Fitting a minibinder to an exposed strand on a MaoC-like protein

An exposed beta strand poses an awkward chemical problem. Its backbone offers hydrogen bonds only to a partner in the right register, while the side chains around it may be greasy or charged. The target here, a MaoC-like domain-containing protein from Actinomycetes, presented such a strand, flanked by hydrophobic residues, arginines and an acidic loop. All structures and binding outcomes below were computed, and none was measured.

The target sequence: MRKFTSAAEVEAASGEHLGESAWRTITQQQVDLFADATDDHQWIHVDPERAVAGPFGATIAHGYLSLAMLAAFSAEIIAIEGVRMSINYGLDRVRFLTPVRVGARVRSSADLLTATPGDAGLRICVRHTVEIDGEAKPALVAESLALLFW

The starting binder, 70 residues long: MSDLTPEERRERDERWALEWVRHVVETSEDPAEAARRFAALGVTASGGRPPTAEEALEVLDEVDERMRRR

This is the structural model for those sequences.
Amino acid sequence: MRKFTSAAEVEAASGEHLGESAWRTITQQQVDLFADATDDHQWIHVDPERAVAGPFGATIAHGYLSLAMLAAFSAEIIAIEGVRMSINYGLDRVRFLTPVRVGARVRSSADLLTATPGDAGLRICVRHTVEIDGEAKPALVAESLALLFW
Amino acid sequence: MSDLTPEERRERDERWALEWVRHVVETSEDPAEAARRFAALGVTASGGRPPTAEEALEVLDEVDERMRRR
Repeated sequence: MRKFTSAAEVEAASGEHLGESAWRTITQQQVDLFADATDDHQWIHVDPERAVAGPFGATIAHGYLSLAMLAAFSAEIIAIEGVRMSINYGLDRVRFLTPVRVGARVRSSADLLTATPGDAGLRICVRHTVEIDGEAKPALVAESLALLFW
Repeated sequence: MSDLTPEERRERDERWALEWVRHVVETSEDPAEAARRFAALGVTASGGRPPTAEEALEVLDEVDERMRRR
């Protein structure tokens, strides 16, 4: 867990690696819940018997499920103390690179790309690289955006 | 006005985010509803708890004052 106690500390960390989350196993139950929530029941996600014979040898998580996990990953990597308000308001770039098979372990490895003071507050951009245990290519890369107010 | 600079687009997006926070404060029936809506929207204070409506308003008013002066 990387902890910051002031705006100055966050600004000084611009360009630094922030750390990694713990590994999390992607389960079929999790994928099924996400399919139900998003109405995306393509057989590659929800039909293990068919998927075993398919291109990946198993069902795969929705790319958007892996993206949605960024909030949980970020909470394990970064703590910004003393803020009065923090707004997670969007993403810049997102690239889905490698399918995540059910049973795979994933984590985020995060870098603070920029910390830019402005009239509205301190704008930060954090790059999350979602890694798959045992794979050279990440599942996805995403640039998350937040405004911080002290 | 389709040709905002990158900085102008970031400022617009920030204003939209702040307007949404103000909307939550203005349209919530009570403090517990505001807190639930902030939590659902990823608006937090120190320690990860949602801000109170008063905390959010204080920040919003300070930002508005700052932006008027630039």

The binder's loop from G42 to S46 ran along the target's strand from V83 to N88, pairing backbone to backbone. Helix 1 lay against the target's I87, Y89, L147 and F149 and reached R123, while helix 3 stretched from the target's R84 to D119. A script chose the mutations, always building on the running best.

Making W16E/T44S in this binder raised predicted binding. Binder position 16, in helix 1, had no lasting contact with the target either way. In the loop, S44 kept threonine's backbone hydrogen bond to the target's S86 and added another bond to that residue, although the binder's S46 lost its bond to the target's G82. Serine may position its hydroxyl more freely, but the two mutations were not tested separately. Both were carried forward.

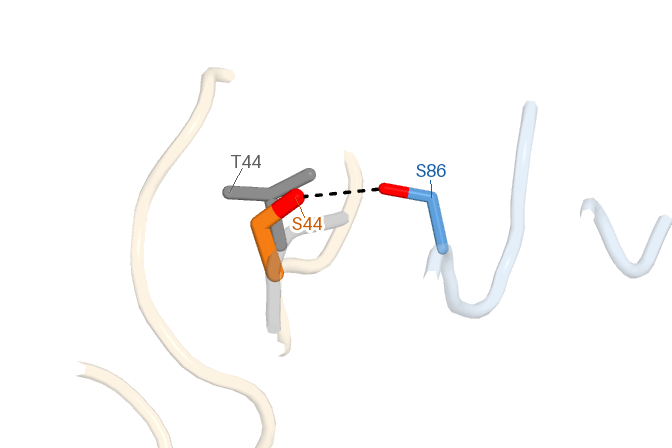
T44S beside the target's S86, with the old side chain gray, the new one orange and the target's residues blue. Here and below, any dashes link polar atoms that lie close in one sampled model; only those that persist from model to model count as bonds in the text.

Relative to the running best, A34L/L41A left the predicted interaction about as strong. Both sit in helix 2, where position 34 stayed clear of the target and position 41 only grazed its N88, as leucine or alanine. The binder's V63 lost contact with the target's A120, apparently at little cost. Neither mutation was kept.

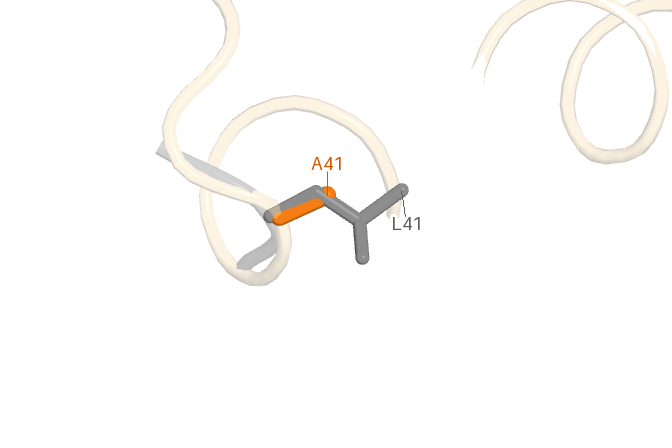
L41A, with no target residue near enough to draw.

The L18Y/S46M mutant fell far short of the running best in predicted binding. In helix 1, L18 had rested against the target's A120 and F149, whereas tyrosine kept only A120. M46 preserved the loop's backbone bond to the target's V83. A larger, more polar ring may fit poorly beside F149, though the methionine could share the blame.

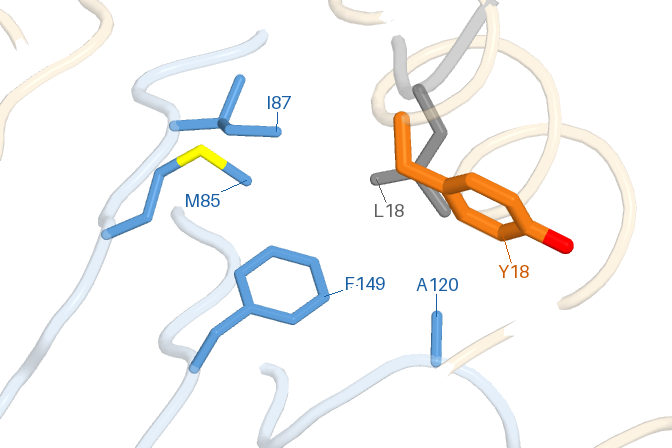
L18Y with the target's M85, I87, A120 and F149.

G42I/A45F/E58Y was expected to bind far worse than the running best. The binder's G42 had bonded to the backbone of the target's N88, A45 had skimmed V83 through M85, and E58 in helix 3 had brushed R84. The mutant could not be placed reliably, so its contacts were unknown. Two bulky side chains in a closely paired loop might have obstructed the pairing.

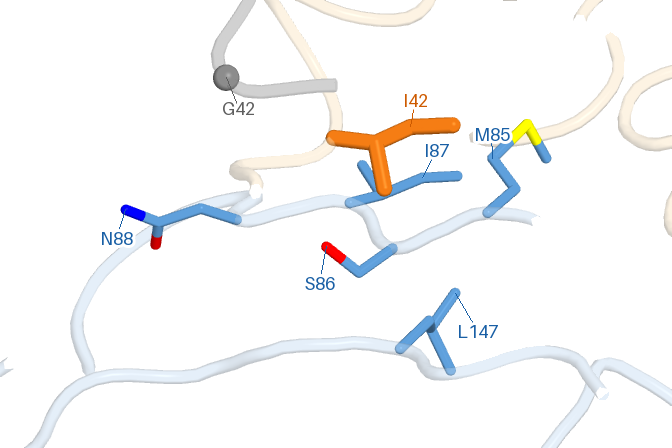
G42I laid onto the earlier design's pose, with the target's M85, S86, I87, N88 and L147.

With L18R/V59Y/R70Y, predicted binding dropped sharply. The binder's L18 and V59 had both touched the target's F149, with V59 also meeting R84 and M85, and the terminal R70 had formed a salt bridge with the target's D119. No trustworthy pose emerged. Putting charge and bulk into a hydrophobic patch while removing a salt bridge offered several plausible causes.

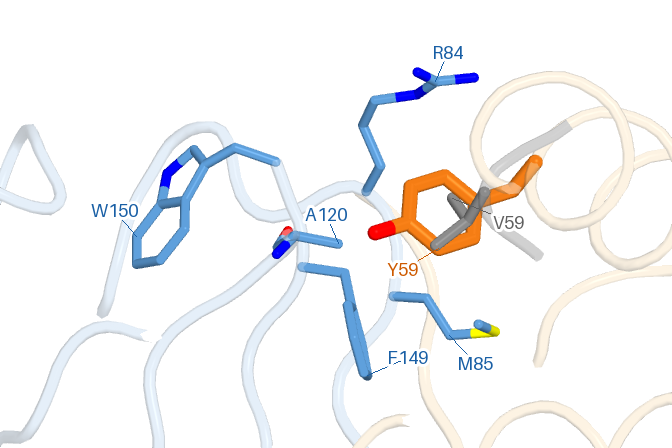
V59Y with the target's R84, M85, A120, F149 and W150.

S44R/P51V made the modelled interaction neither stronger nor weaker. In the binder's loop, R44 kept the backbone bond to the target's S86 but lost serine's extra one, and V51 covered the target's M85 as proline had. The binder's G42 let go of N88, while S46 gained bonds to the backbone of the target's I80 and G82. These shifts may have cancelled out, and the running best stood.

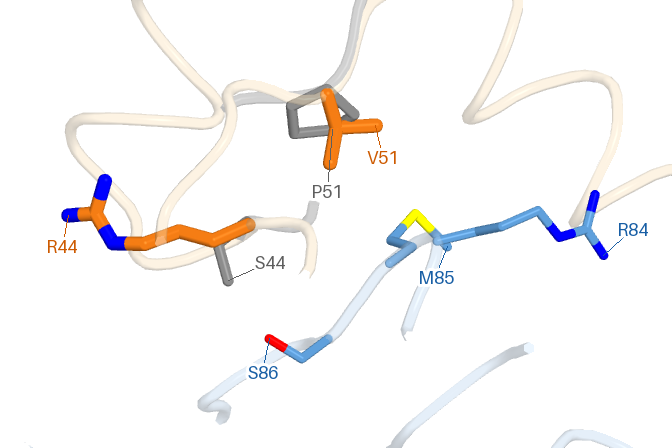
S44R/P51V with the target's R84, M85 and S86.

In predicted binding, E14F/E58K underperformed the running best. E14 in helix 1 had touched the target's A120, R123 and L147 and formed a salt bridge with R123. Phenylalanine stayed against R123 and L147 but lost A120 and the charge pairing. K58 lost glutamate's light contact with the target's R84. Removing acids near two target arginines probably hurt, though their shares were unresolved.

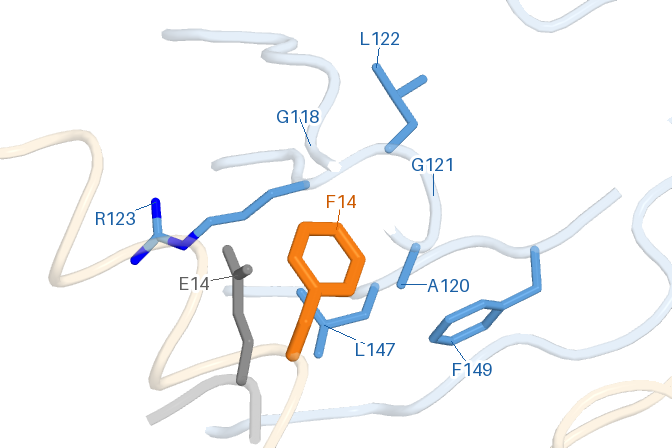
E14F amid target residues including A120, R123, L147 and F149.

S46D/V59F/E62Q came out as a far worse predicted binder. The binder's S46 had paired with the target's V83, V59 had nestled among R84, M85 and F149, and E62 in helix 3 had formed a salt bridge with R84. The mutant's position was too uncertain to show new contacts. Glutamine cannot replace that charge, and phenylalanine may have crowded a space suited to valine.

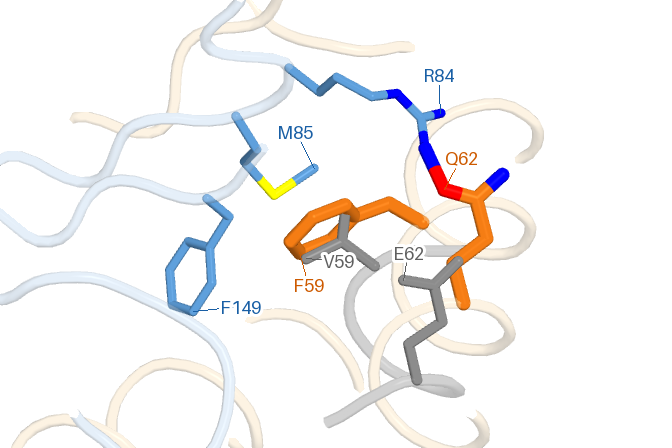
V59F/E62Q with the target's R84, M85 and F149.

Introducing V21I/E62W sent predicted binding steeply down. In helix 1, I21 met the target's M85 and I87 just as valine had. W62, however, traded the salt bridge with the target's R84 for a glancing contact, and the binder's E14 lost its bridge to R123. The lost charge pairs seemed the likelier explanation, although the larger I21 could have contributed.

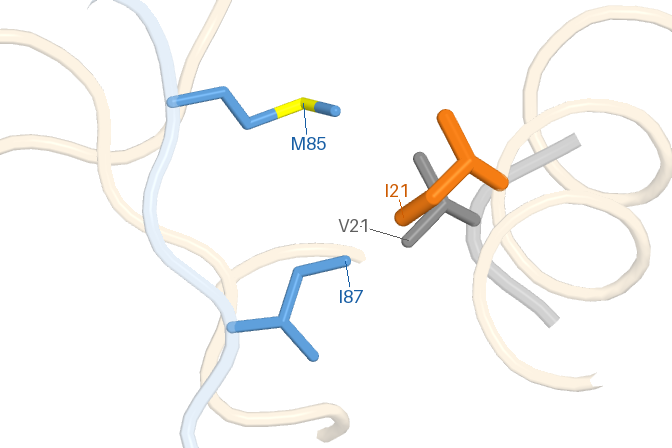
V21I with the target's M85 and I87.

A34L/P50A/M67Y strengthened the predicted interaction. Neither position 34 nor loop position 50 held a steady target contact, before or after. In helix 3, M67 had only grazed the target's D119, whereas tyrosine settled against it. The binder's S46 also regained its bond to the target's G82 and drew close to G82 and V83, while V21 lost M85. A broad ring with a polar tip plausibly suits an acidic loop, but Y67 was not tested alone. All three joined the running best.

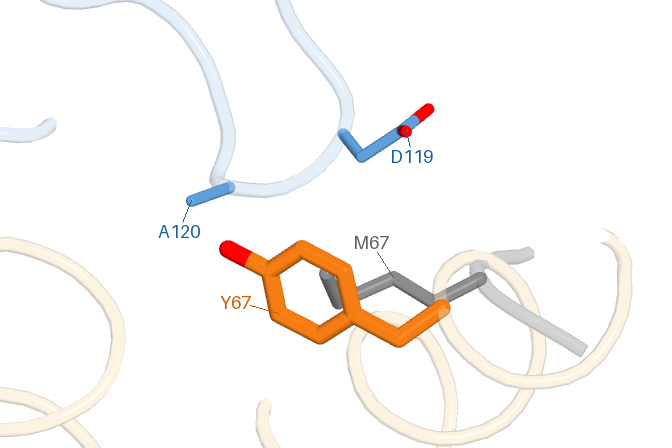
M67Y with the target's D119 and A120.

V21F/Y67F trailed the running best by a wide margin in predicted binding. The binder's F21 touched the target's M85 as well as I87, and F67 added A120 to the existing contact with D119. These added contacts did not explain the decline. Strain from the larger residue at 21 or the loss of tyrosine's hydroxyl remained possibilities.

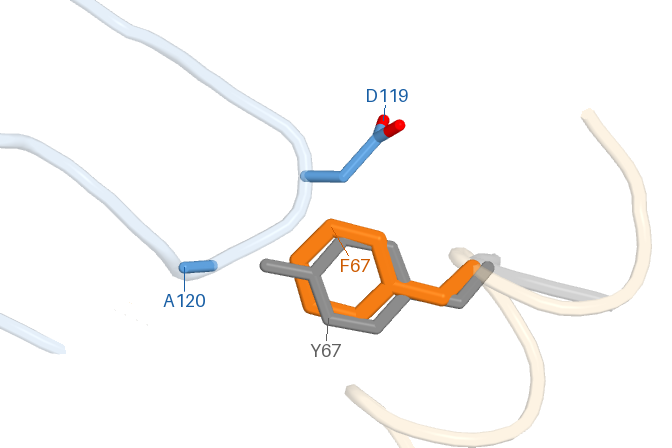
Y67F with the target's D119 and A120.

Relative to the running best, A17V/R68A was expected to bind better. V17 in helix 1 leaned on the target's Y89 as alanine had, and its neighbor L18 gained contact with the target's L147. Position 68 in helix 3 had no persistent contact in either form. A little more hydrophobic bulk may have seated helix 1 more snugly, though R68A might have helped indirectly. Both were carried forward.

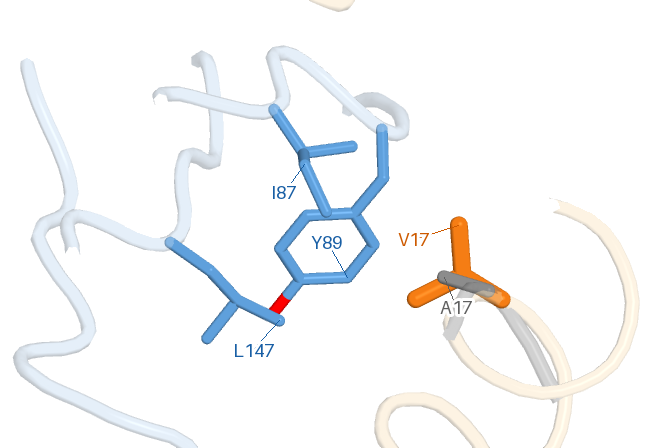
A17V with the target's I87, Y89 and L147.

Making V17I/V43F/V63A lowered predicted binding greatly. The binder's I17 reached the target's I87 and L147 in addition to Y89. But F43 in the loop kept only I87 of valine's M85 and I87 contacts, and A63 in helix 3 lost F149 and scarcely reached A120. The binder's E7 and E14 both lost their salt bridges to R123, and E11 came near the like-charged D119 of the target. Together, these size changes seemed to have unsettled the fit.

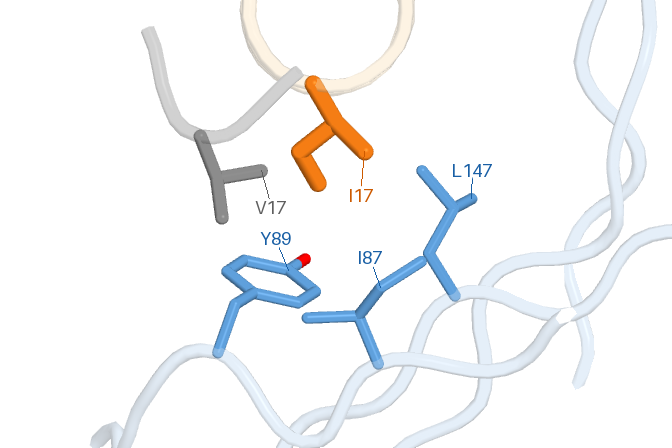
V17I with the target's I87, Y89 and L147.

F38L/D61N left the computed interaction roughly unchanged. Binder positions 38 in helix 2 and 61 in helix 3 made no regular target contact with either old or new side chains, which may explain their tolerance. The binder's L18 slipped off the target's L147 without evident penalty. The mutant was not retained.

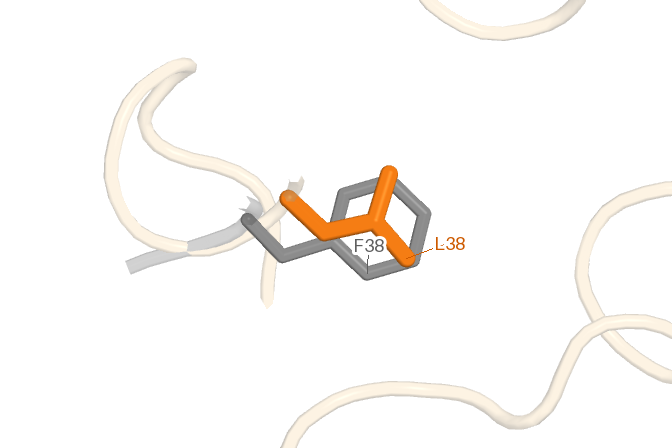
F38L, with no target residue close enough to show.

G42S/E58K/R66A greatly underperformed the running best in predicted binding. The binder's S42 kept the backbone bond to the target's N88 and pressed against that residue, while position 58 still only brushed R84. In helix 3, A66 touched the target's D119 but lost arginine's hydrogen bond to its backbone. Binder residues E14, L18 and S46 also shed contacts. Less positive charge near D119 and more near R84 could both have hurt, as could a stiffer loop.

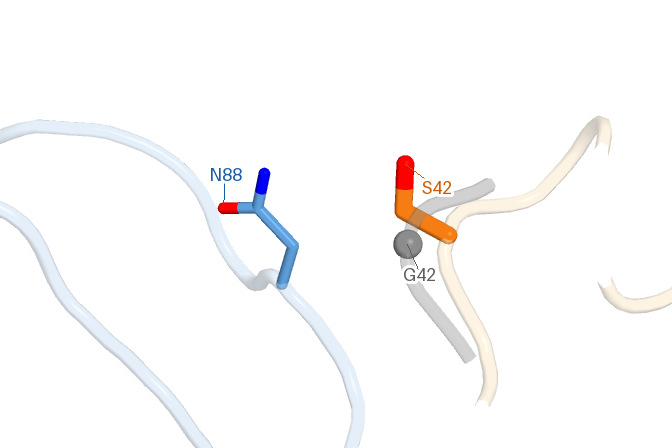
G42S with the target's N88.

V17R/E58P was predicted to bind far worse than the running best. The binder's R17 kept the target's Y89, reached I87 and bonded to the backbone of N88, while P58 remained marginal to R84. The binder's L18 lost the target's L147, and P51 lost M85. Proline may have distorted helix 3, and a charge at 17 may sit badly among hydrophobic neighbors.

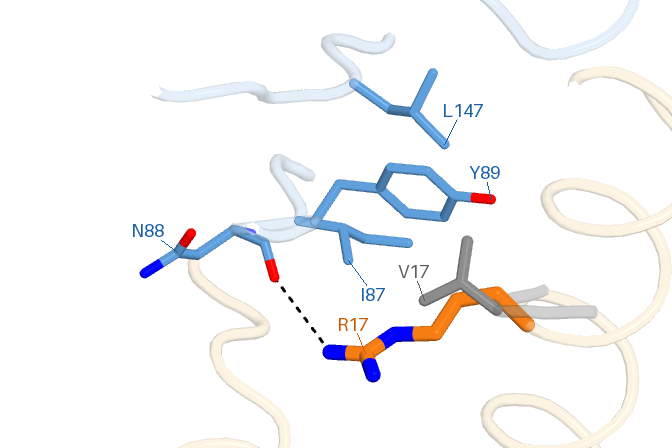
V17R with the target's I87, N88, Y89 and L147.

The best design overall carried W16E/A17V/A34L/T44S/P50A/M67Y/R68A. It was predicted to bind far better than the start, with a confidently modelled interface.

Its sequence: MSDLTPEERRERDEREVLEWVRHVVETSEDPAELARRFAALGVSASGGRAPTAEEALEVLDEVDERYARR

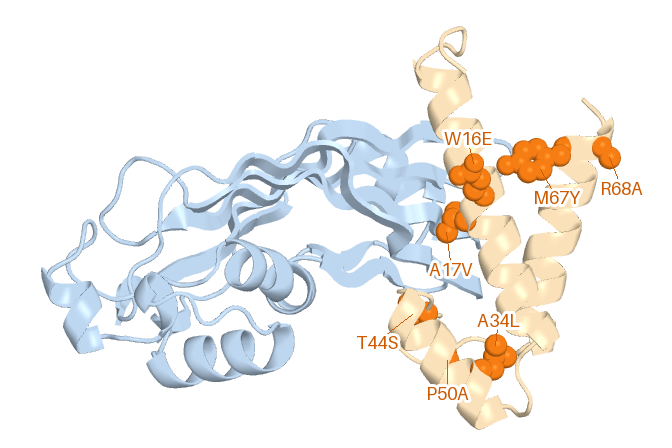
The final complex, with the target pale blue, the binder pale orange and the side chains changed from the start as orange spheres.

The predictions favored a binder that paired with the target's strand through its backbone, with G42 opposite N88, S44 opposite S86 and S46 opposite V83. Glycine at 42 and serine at 46 were the safer choices, while 44 also tolerated arginine. Around that loop, they favored compact aliphatic side chains: binder V17 against the target's Y89, L18 against L147 and F149, V43 against M85 and I87, and V59 and V63 against F149.

At the edges, they favored complementary charge, with binder E7 and E14 facing the target's R123, E62 facing R84, and R66 and R70 facing D119, joined there by Y67. Since mutations always came in groups, these preferences remained inferences. The changes to avoid were aromatic rings at binder positions 18, 21, 43 and 59, arginine at 17 or 18, shrinking V63, and removing the acids at 14, 58 and 62. Every mutant containing one of these was predicted to bind worse, even when it made new contacts.